Client: The target is a glycyl-radical enzyme activating protein from Bacteroidales.

Target sequence: MKINSVCLELEESKSSPGIRVFDIAELSRYDGPGIRTVVYLQGCNAGCEWCHSPHSQSSVSPLMFLSSLCTACHRCVDACKQGVHKFINMKHCIDRSKCIQCGNCIKECPASVSGVSGSALSLPTAYATVDSLWEQIYPYLLLTKKSGGGITLSGGEALLQPQASIELLRRCREAGIHTSVETSGLLPVTIYRNVAPLVDTWMFGMRVITGKNHPRHDDHIRQVMTELAKHKCSILPRIPMVPGFYDCDDVLHSILSLLQQYHIDSIYLNPWNRNFDVNYYNSGIPLKMAVPSAREVATCESKIVSFFTHFKFDLYE

Starting minibinder: IREEVEREARRLGGDREIKAIYIVEEDDETLALIEFKDGTIMVRGADGQYKIIASSRDRRRRRYW

A model of the two together, with the target as the first chain:
């Protein structure tokens, strides 16, 4: 296993916590109030069937492959000592179970030339320290502060890296930068208790599952929301408008009941993302739901918007 | 410096109307964030280069849900 050798190089400069990220949006208007710097942390515990970043769910992203950028040059076959890459019937096949994430195939891939497009092959998980990440994002954080935005910690579940998340949030607060955290709400309540003093706004992903075999997330979510209500923070609930998950009457009424219990009258309704399946294809992770048709999406979105409009919610996104 | 940022933002923004300009001066470097009324966002980096990072035509949803 070669992951530890990469981590050891990063851990040798131990002036701040290590952090694993898979993306950074320096300035975004879609990830909380105002214009924000968004840090996408690796690792998630939710397992959502509609996840748009399936490669973020594990502790390290699998090798990503954008087949449309492949020139079939076979250099990756020669560079890989583990037999990850093969060409079968003119198709580039990847056995990720053999991948040790050494990056040799990426170094040799001609489709990773800068100034054209993204690499055909990539390892998205970056190993950094909070110090080095802070240096990279701080100029953008100053711009967000001026514009009425701030930082958003997102990704998979940012609070699976609590030491790094807390340190970033602490630095932002010391610098007068607004803090937001996106969470599924599925971590132990003690984590939320420890983090909440550092968070101005929670982007709370609603994981209300009802039905015959649902897990008891509703009770846990209430415990988390009750804990957050003890602090000087706001909760901005969000749902992706996923057909078959969020357009069911029992789910909508369960969400409504939760929001009414905590006197929340606003909700972010995220439109369906037409690129839902792209990162599954590119990561080799199998889809966990059917890709809905355009008509199914339109019906779902109309129903959800009508539901919350009827109950007089302020709708955002 | 603000006049320069405004001039360049108008030149590079085409027919877009400016909504707001935010400027940060740090260690003799100037950063700027320009919002246009159509939702486009432009940034001036410390190197003095201007980039459109969100365009009204290319309005991006969240990168990830």
């Amino acid at each position: 296993m070669k992951i530890n050798s990469v981590c050891l190089e990063l851990e040798e400069s131990k002036s701040s916590p290590g952090i694993r990220v898979f993306d950074i949006a320096e300035l975004s208007r879609y990830d909380g109030p105002g214009i924000r710097t968004v840090v996408y942390l690796q690792g998630c515990n939710a397992g959502c069937e509609w996840c748009h970043s399936p490669h973020s769910q594990s502790s390290v992203s699998p090798l990503m492959f954008l087949s449309s950028l492949c020139t079939a040059c076979h250099r990756c076959v020669d560079a890989c000592k583990q037999g990850v890459h093969k060409f079968i019937n003119m198709k580039h096949c990847i056995d990720r179970s053999k991948c040790i994430q050494c990056g040799n195939c990426i170094k040799e891939c001609p489709a990773s030339v800068s100034g054209v497009s993204g690499s055909a092959l990539s390892l998205p998980t970056a190993y950094a320290t909070v110090d080095s990440l802070w240096e990279q994002i701080y100029p953008y954080l100053l711009l967000t502060k001026k514009s009425g935005g701030g930082i958003t910690l997102s990704g998979g579940e940012a609070l699976l890296q609590p030491q790094a998340s807390i340190e970033l949030l602490r630095r932002c607060r010391e610098a007068g930068i607004h803090t937001s955290v996106e969470t599924s709400g599925l971590l132990p309540v003690t984590i939320y208790r420890n983090v909440a003093p550092l968070v101005d706004t929670w982007m709370f992903g609603m994981r209300v599952i009802t039905g015959k075999n649902h897990p008891r997330h509703d009770d846990h979510i209430r415990q988390v929301m009750t804990e957050l209500a003890k602090h000087k923070c706001s909760i901005l609930p969000r749902i992706p408008m996923v057909p078959g998950f969020y357009d069911c009457d029992d789910v909508l009424h369960s969400i409504l009941s939760l929001l009414q219990q905590y006197h929340i009258d606003s909700i972010y309704l995220n439109p369906w993302n037409r690129n839902f399946d792209v990162n599954y294809y590119n990561s080799g992770i199998p889809l966990k739901m059917a890709v809905p048709s355009a008509r199914e999406v339109a019906t779902c979105e109309s129903k959800i918007v009508s539901f919350f409009t009827h109950f007089k919610f302020d709708l955002y996104e | 410096i603000r006049e320069e940022v405004e001039r360049e933002a108008r030149r590079l923004g085409g027919d877009r109307e400016i909504k707001a300009i935010y400027i940060v001066e740090e260690d003799d470097e100037t950063l700027a964030l320009i919002e246009f009324k159509d939702g486009t966002i432009m940034v001036r980096g410390a190197d003095g280069q201007y980039k459109i990072i969100a365009s009204s035509r290319d309005r991006r949803r969240r990168r990830y849900w």

Consultant: All structures and binding outcomes here are predictions, with no measurements behind them.

Client: What happens in the first round, with Leu33Phe/Ile53Val/Ala54Lys in the binder?

Consultant: Strand residue Leu33 rests against the target's Leu27, Ile35 and Leu143; Ile53 also meets Leu27, and loop residue Ala54 has no lasting contact. Predicted binding is far weaker than for the starting design, our reference. No reliable pose emerges, so crowding by the larger phenylalanine is only a guess.

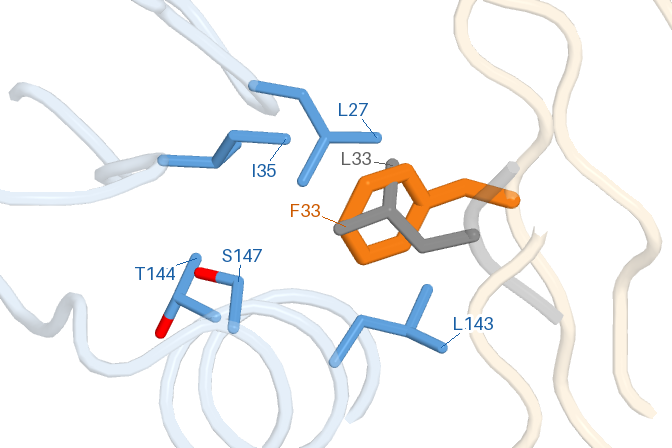
Leu33Phe near target Leu27, Ile35 and Leu143, with the old side chain gray, the new orange and target residues blue. Dashes in these pictures mark polar contacts in a single prediction; some don't hold up in repeat predictions, and the text doesn't count them.

Client: And Tyr22Trp/Ile23Gln/Trp65Thr?

Consultant: On the first strand, Tyr22 lies against target Lys146 and Ser147, while Ile23 grazes Lys146. Terminal Trp65 nestles among target residues including Trp50, Pro240 and Trp272. The variant is predicted to bind more weakly. Its placement is uncertain, though threonine probably cannot cover the same surface.

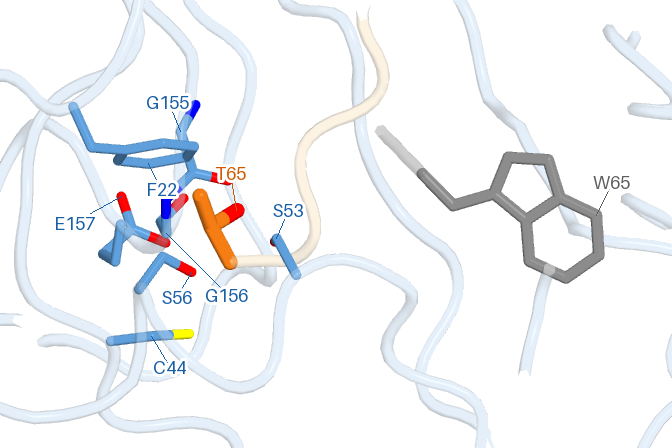
Trp65Thr, overlaid on the reference pose, near target Phe22, Cys44 and Ser53.

Client: What about Glu35Tyr/Ile53Val/Arg60Trp?

Consultant: Binder Glu35 touches target Ile35, Ile53 meets target Leu27, and helical Arg60 brushes target Tyr30. These edits are expected to reduce affinity sharply. There is no dependable pose to explain why.

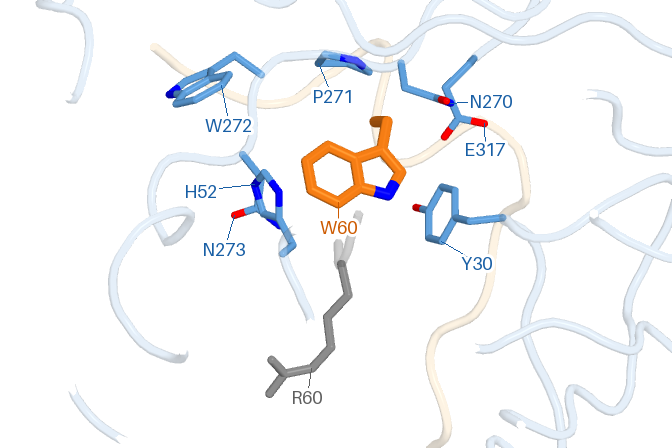
Arg60Trp, overlaid on the reference pose, near target Tyr30, His52 and Trp272.

Client: How does Glu35Ala/Arg60Gln/Arg61Trp fare?

Consultant: Glu35 and Arg60 start as just described, and Arg61 sits near the target's similarly charged Arg274. Predicted binding is weaker. The binder shifts: Ala35 only skims target Ile35, Gln60 and Trp61 find no steady partner, and Glu26 leaves target Leu142. Those losses may outweigh any relief from repulsion.

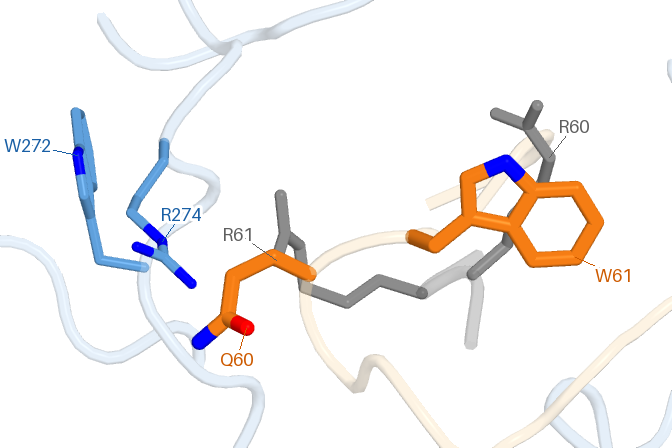
Arg61Trp and Arg60Gln near target Trp272 and Arg274, with the old binder overlaid on the new pose.

Client: What does Ala32Ile/Tyr64Ile/Trp65Tyr do?

Consultant: Ala32 grazes target Leu143. In the tail, beside the well-surrounded Trp65, Tyr64 hydrogen-bonds to target Asp23 and contacts the target's Phe22, Tyr40 and Ser53. Expected affinity falls steeply, and the binder cannot be placed reliably. Isoleucine lacks tyrosine's ring and hydroxyl, which may contribute.

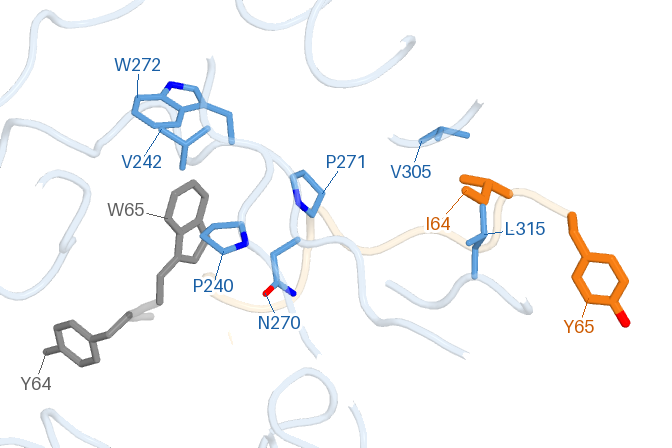
Trp65Tyr and Tyr64Ile, overlaid on the reference pose, near target Pro240, Val242 and Trp272.

Client: And Tyr22His/Glu35Leu/Tyr64Phe?

Consultant: The old residues contact target Lys146, Ile35 and Asp23 respectively, among others. This design is predicted to bind more weakly, with no trustworthy pose. Phenylalanine cannot make a side-chain hydrogen bond to Asp23, but the other edits could matter as much.

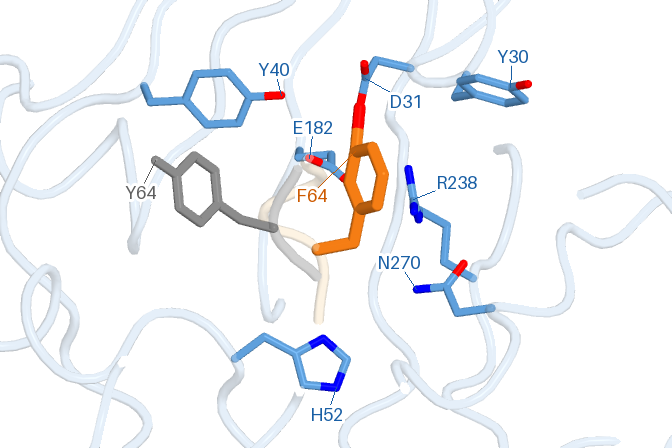
Tyr64Phe near target Tyr30, Tyr40 and His52.

Client: What about Val24Tyr/Thr40Tyr/Tyr64Ile?

Consultant: Val24 sits against target Leu142 and Lys146, Thr40 brushes target Arg29, and Tyr64 holds target Asp23. Predicted binding is much weaker. With the pose unresolved, I can only suspect excess bulk on the strands or lost tail contacts.

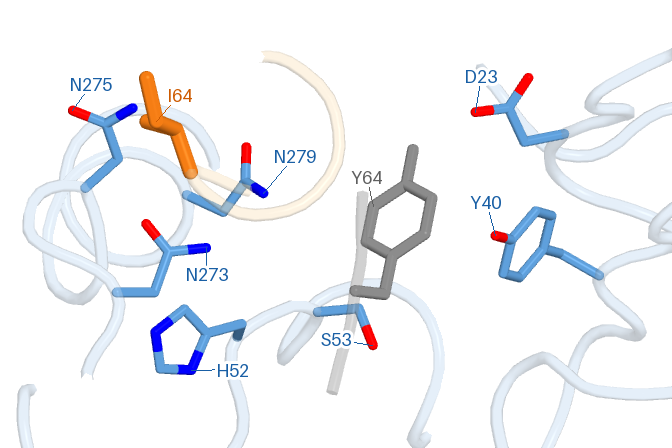
Tyr64Ile, overlaid on the reference pose, near target Asp23, Tyr40 and Ser53.

Client: How does Tyr22Trp/Arg61Glu/Trp65Arg fare?

Consultant: Tyr22 lies on target Lys146 and Ser147, Arg61 faces target Arg274, and Trp65 occupies the site around target Trp50. The variant is predicted to bind more tightly and becomes the reference. In a shifted pose, Trp22 keeps the same partners, Glu61 forms a salt bridge with Arg274, and Arg65 lies against target Asp23, while Glu26 loosens from target Leu142. Turning repulsion into attraction plausibly helps, though no edit is tested alone.

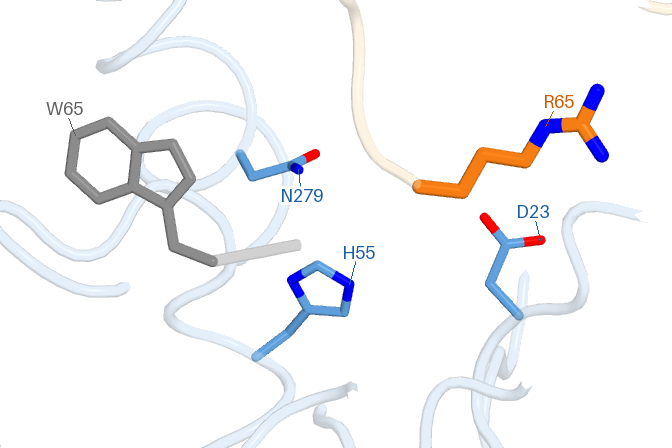
Trp65Arg near target Asp23, His55 and Asn279, with the old binder overlaid on the new pose.

Client: What comes of Trp22Met/Glu26Pro/Leu31Ala?

Consultant: Trp22 covers target Lys146 and Ser147, Glu26 skims target Tyr138 and Leu142, and Leu31 presses on target Pro139 and Leu143. Computed affinity drops greatly, and no convincing pose appears. Smaller side chains may give up hydrophobic contact, and proline may disrupt the first strand.

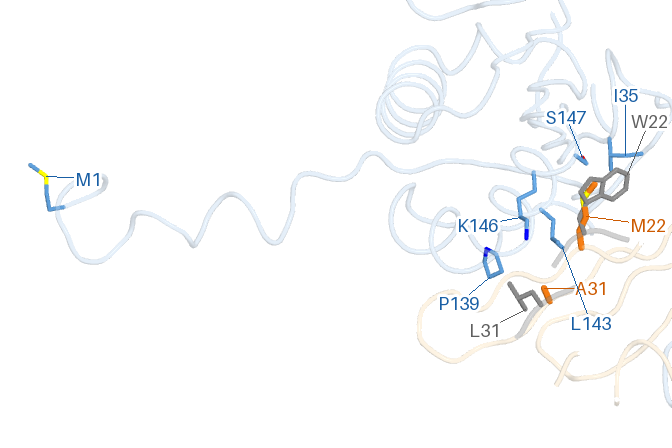
Trp22Met and Leu31Ala near target Pro139, Leu143 and Lys146.

Client: And Ala32Ser/Arg59Pro/Arg62Lys?

Consultant: Ala32 grazes target Leu143. In the second helix, Arg59 contacts target Tyr30 and Pro271, while Arg62 pairs with target Asp31 and hydrogen-bonds through its backbone to target Asn273. Predicted binding is far weaker. Ser32 still grazes, Lys62 keeps only the salt bridge, and Pro59 scarcely reaches Tyr30. Proline, lacking a backbone NH, may also destabilize the helix.

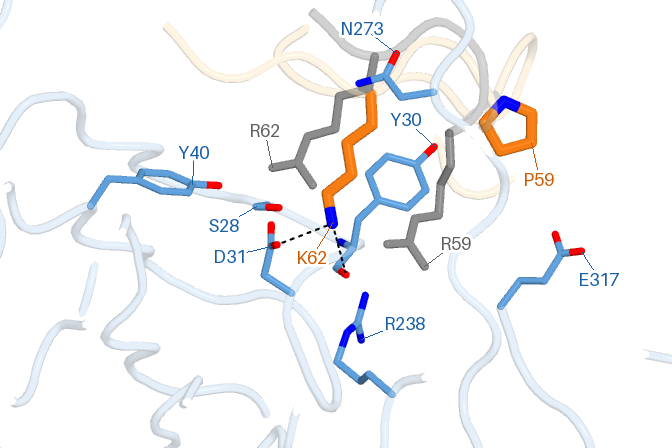
Arg62Lys and Arg59Pro near target Tyr30, Asp31 and Asn273.

Client: What about Glu29Gln/Leu33Ile/Asp58Tyr?

Consultant: Only Leu33 has steady target contacts, with Leu27, Ile35 and Leu143. The edits are expected to reduce affinity. Ile33 keeps those partners and the other two gain none, but the binder shifts. Despite new hydrogen bonds to target Lys146, Leu31 leaves Leu143 and Glu35 loses a salt bridge to target Arg29, which may explain the decline.

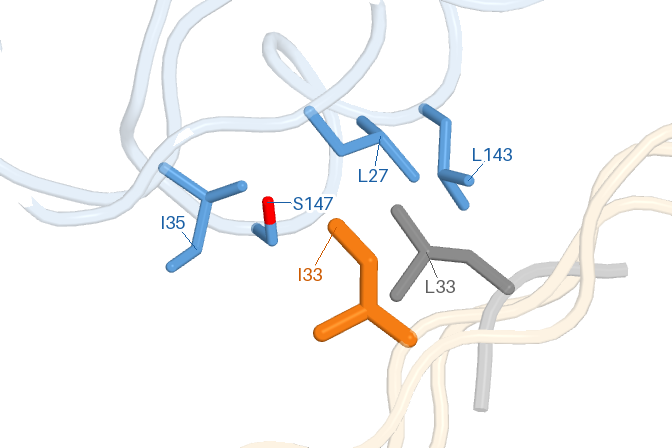
Leu33Ile near target Leu27, Ile35 and Leu143.

Client: What does Leu31Tyr/Arg60His/Tyr64Leu do?

Consultant: Leu31 meets target Pro139 and Leu143. Arg60 now contacts target Pro271 and Arg274 and pairs with target Glu301, while Tyr64 only brushes the area around target His52. This variant is predicted to bind much more weakly. The pose moves, with His60 and Leu64 making backbone hydrogen bonds to target Asn273 and His52. Tyr31 hardly reaches Leu143, and Leu33 leaves target Leu27 and Ile35. Lost hydrophobic packing and the missing salt bridge are plausible causes.

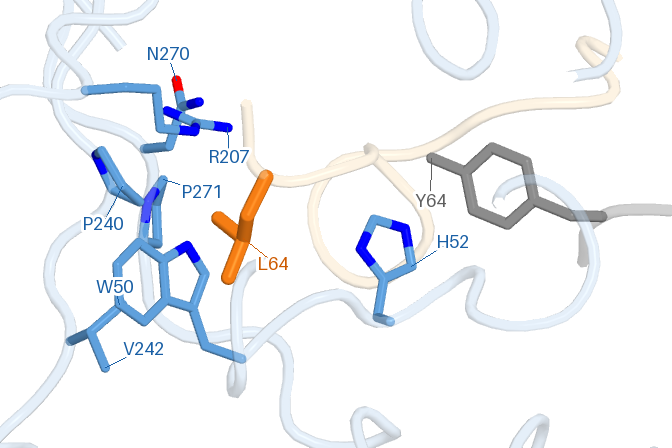
Tyr64Leu near target Trp50, His52 and Pro240, with the old binder overlaid on the new pose.

Client: How about Glu29Gln/Ile41Thr/Arg62Gln?

Consultant: Glu29 has no steady partner, third-strand Ile41 lies against target Leu27, Arg29 and Ile35, and Arg62 pairs with target Asp31. Expected affinity is far lower. In the altered pose, Gln29 skims target Pro139, Thr41 hydrogen-bonds to Arg29, and Gln62 rests on target Tyr30. These probably compensate poorly for the lost nonpolar contact and charge pair.

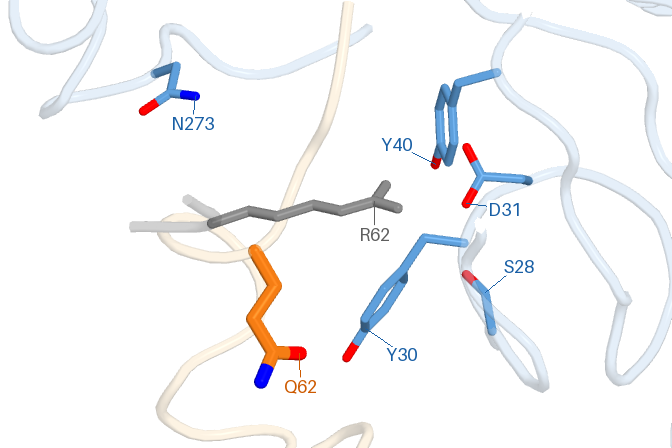
Arg62Gln near target Tyr30, Asp31 and Asn273.

Client: And Ile41Trp/Ile52Met/Ile53Leu?

Consultant: Ile41 meets target Leu27, Arg29 and Ile35. On the fourth strand, Ile52 has no lasting contact and Ile53 just reaches Leu27. Predicted binding is stronger, making this the reference. Trp41 keeps the same partners, Leu53 settles against Leu27, and Met52 stays unengaged. As the binder shifts, Leu31, Lys51 and Ser56 gain contacts with target Leu142, Tyr140 and Ser28 respectively, while Leu33 and Glu35 leave target Ile35. Fuller packing around Leu27 may help, although the edits' effects cannot be separated.

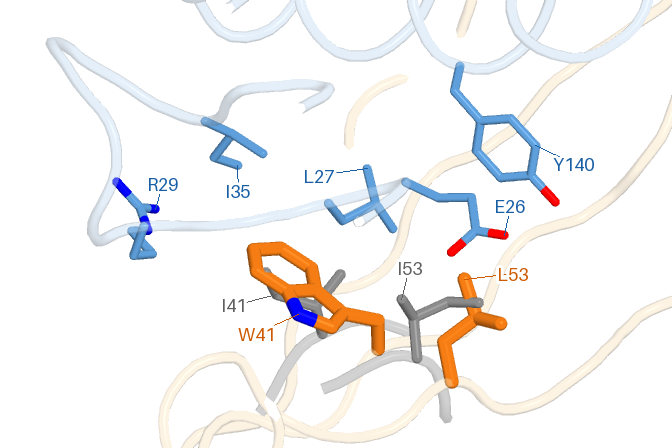
Ile41Trp and Ile53Leu near target Leu27, Arg29, Ile35 and Tyr140.

Client: Which design is best overall?

Consultant: The one carrying Tyr22Trp/Arg61Glu/Trp65Arg and Ile41Trp/Ile52Met/Ile53Leu. Its interface is confidently modelled, and its predicted binding is far stronger than the start's.

Final sequence: IREEVEREARRLGGDREIKAIWIVEEDDETLALIEFKDGTWMVRGADGQYKMLASSRDRRERRYR

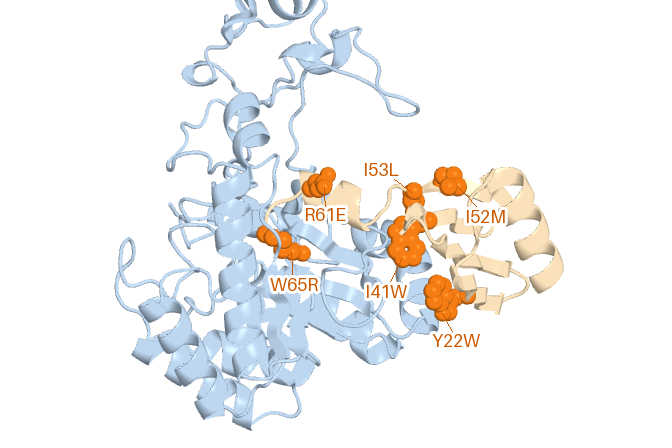
The final complex, with the target pale blue, the binder pale orange and changed side chains as orange spheres.

Client: What does this target want from a binder?

Consultant: The predictions favor a hydrophobic sheet face over the target's Leu27, Ile35 and helix from Pro139 to Ser147. On the binder, that means tryptophans at 22 and 41, leucines at 31, 33 and 53, and valines at 24 and 43.

They also favor complementary charges: binder Glu35, Arg59 and Arg65 pair with target Arg29, Asp23 and Asp31 respectively. Binder Arg63 and Tyr64 add tail contacts with target Tyr40 and His52. Glu61 accompanies a gain, though its salt bridge is absent from the final pose.

They argue against prolines in the contacting strand or helix, replacing Leu31, Leu33 or Tyr64, and a small polar residue at 41. Since every round combines edits, each of these preferences remains an inference.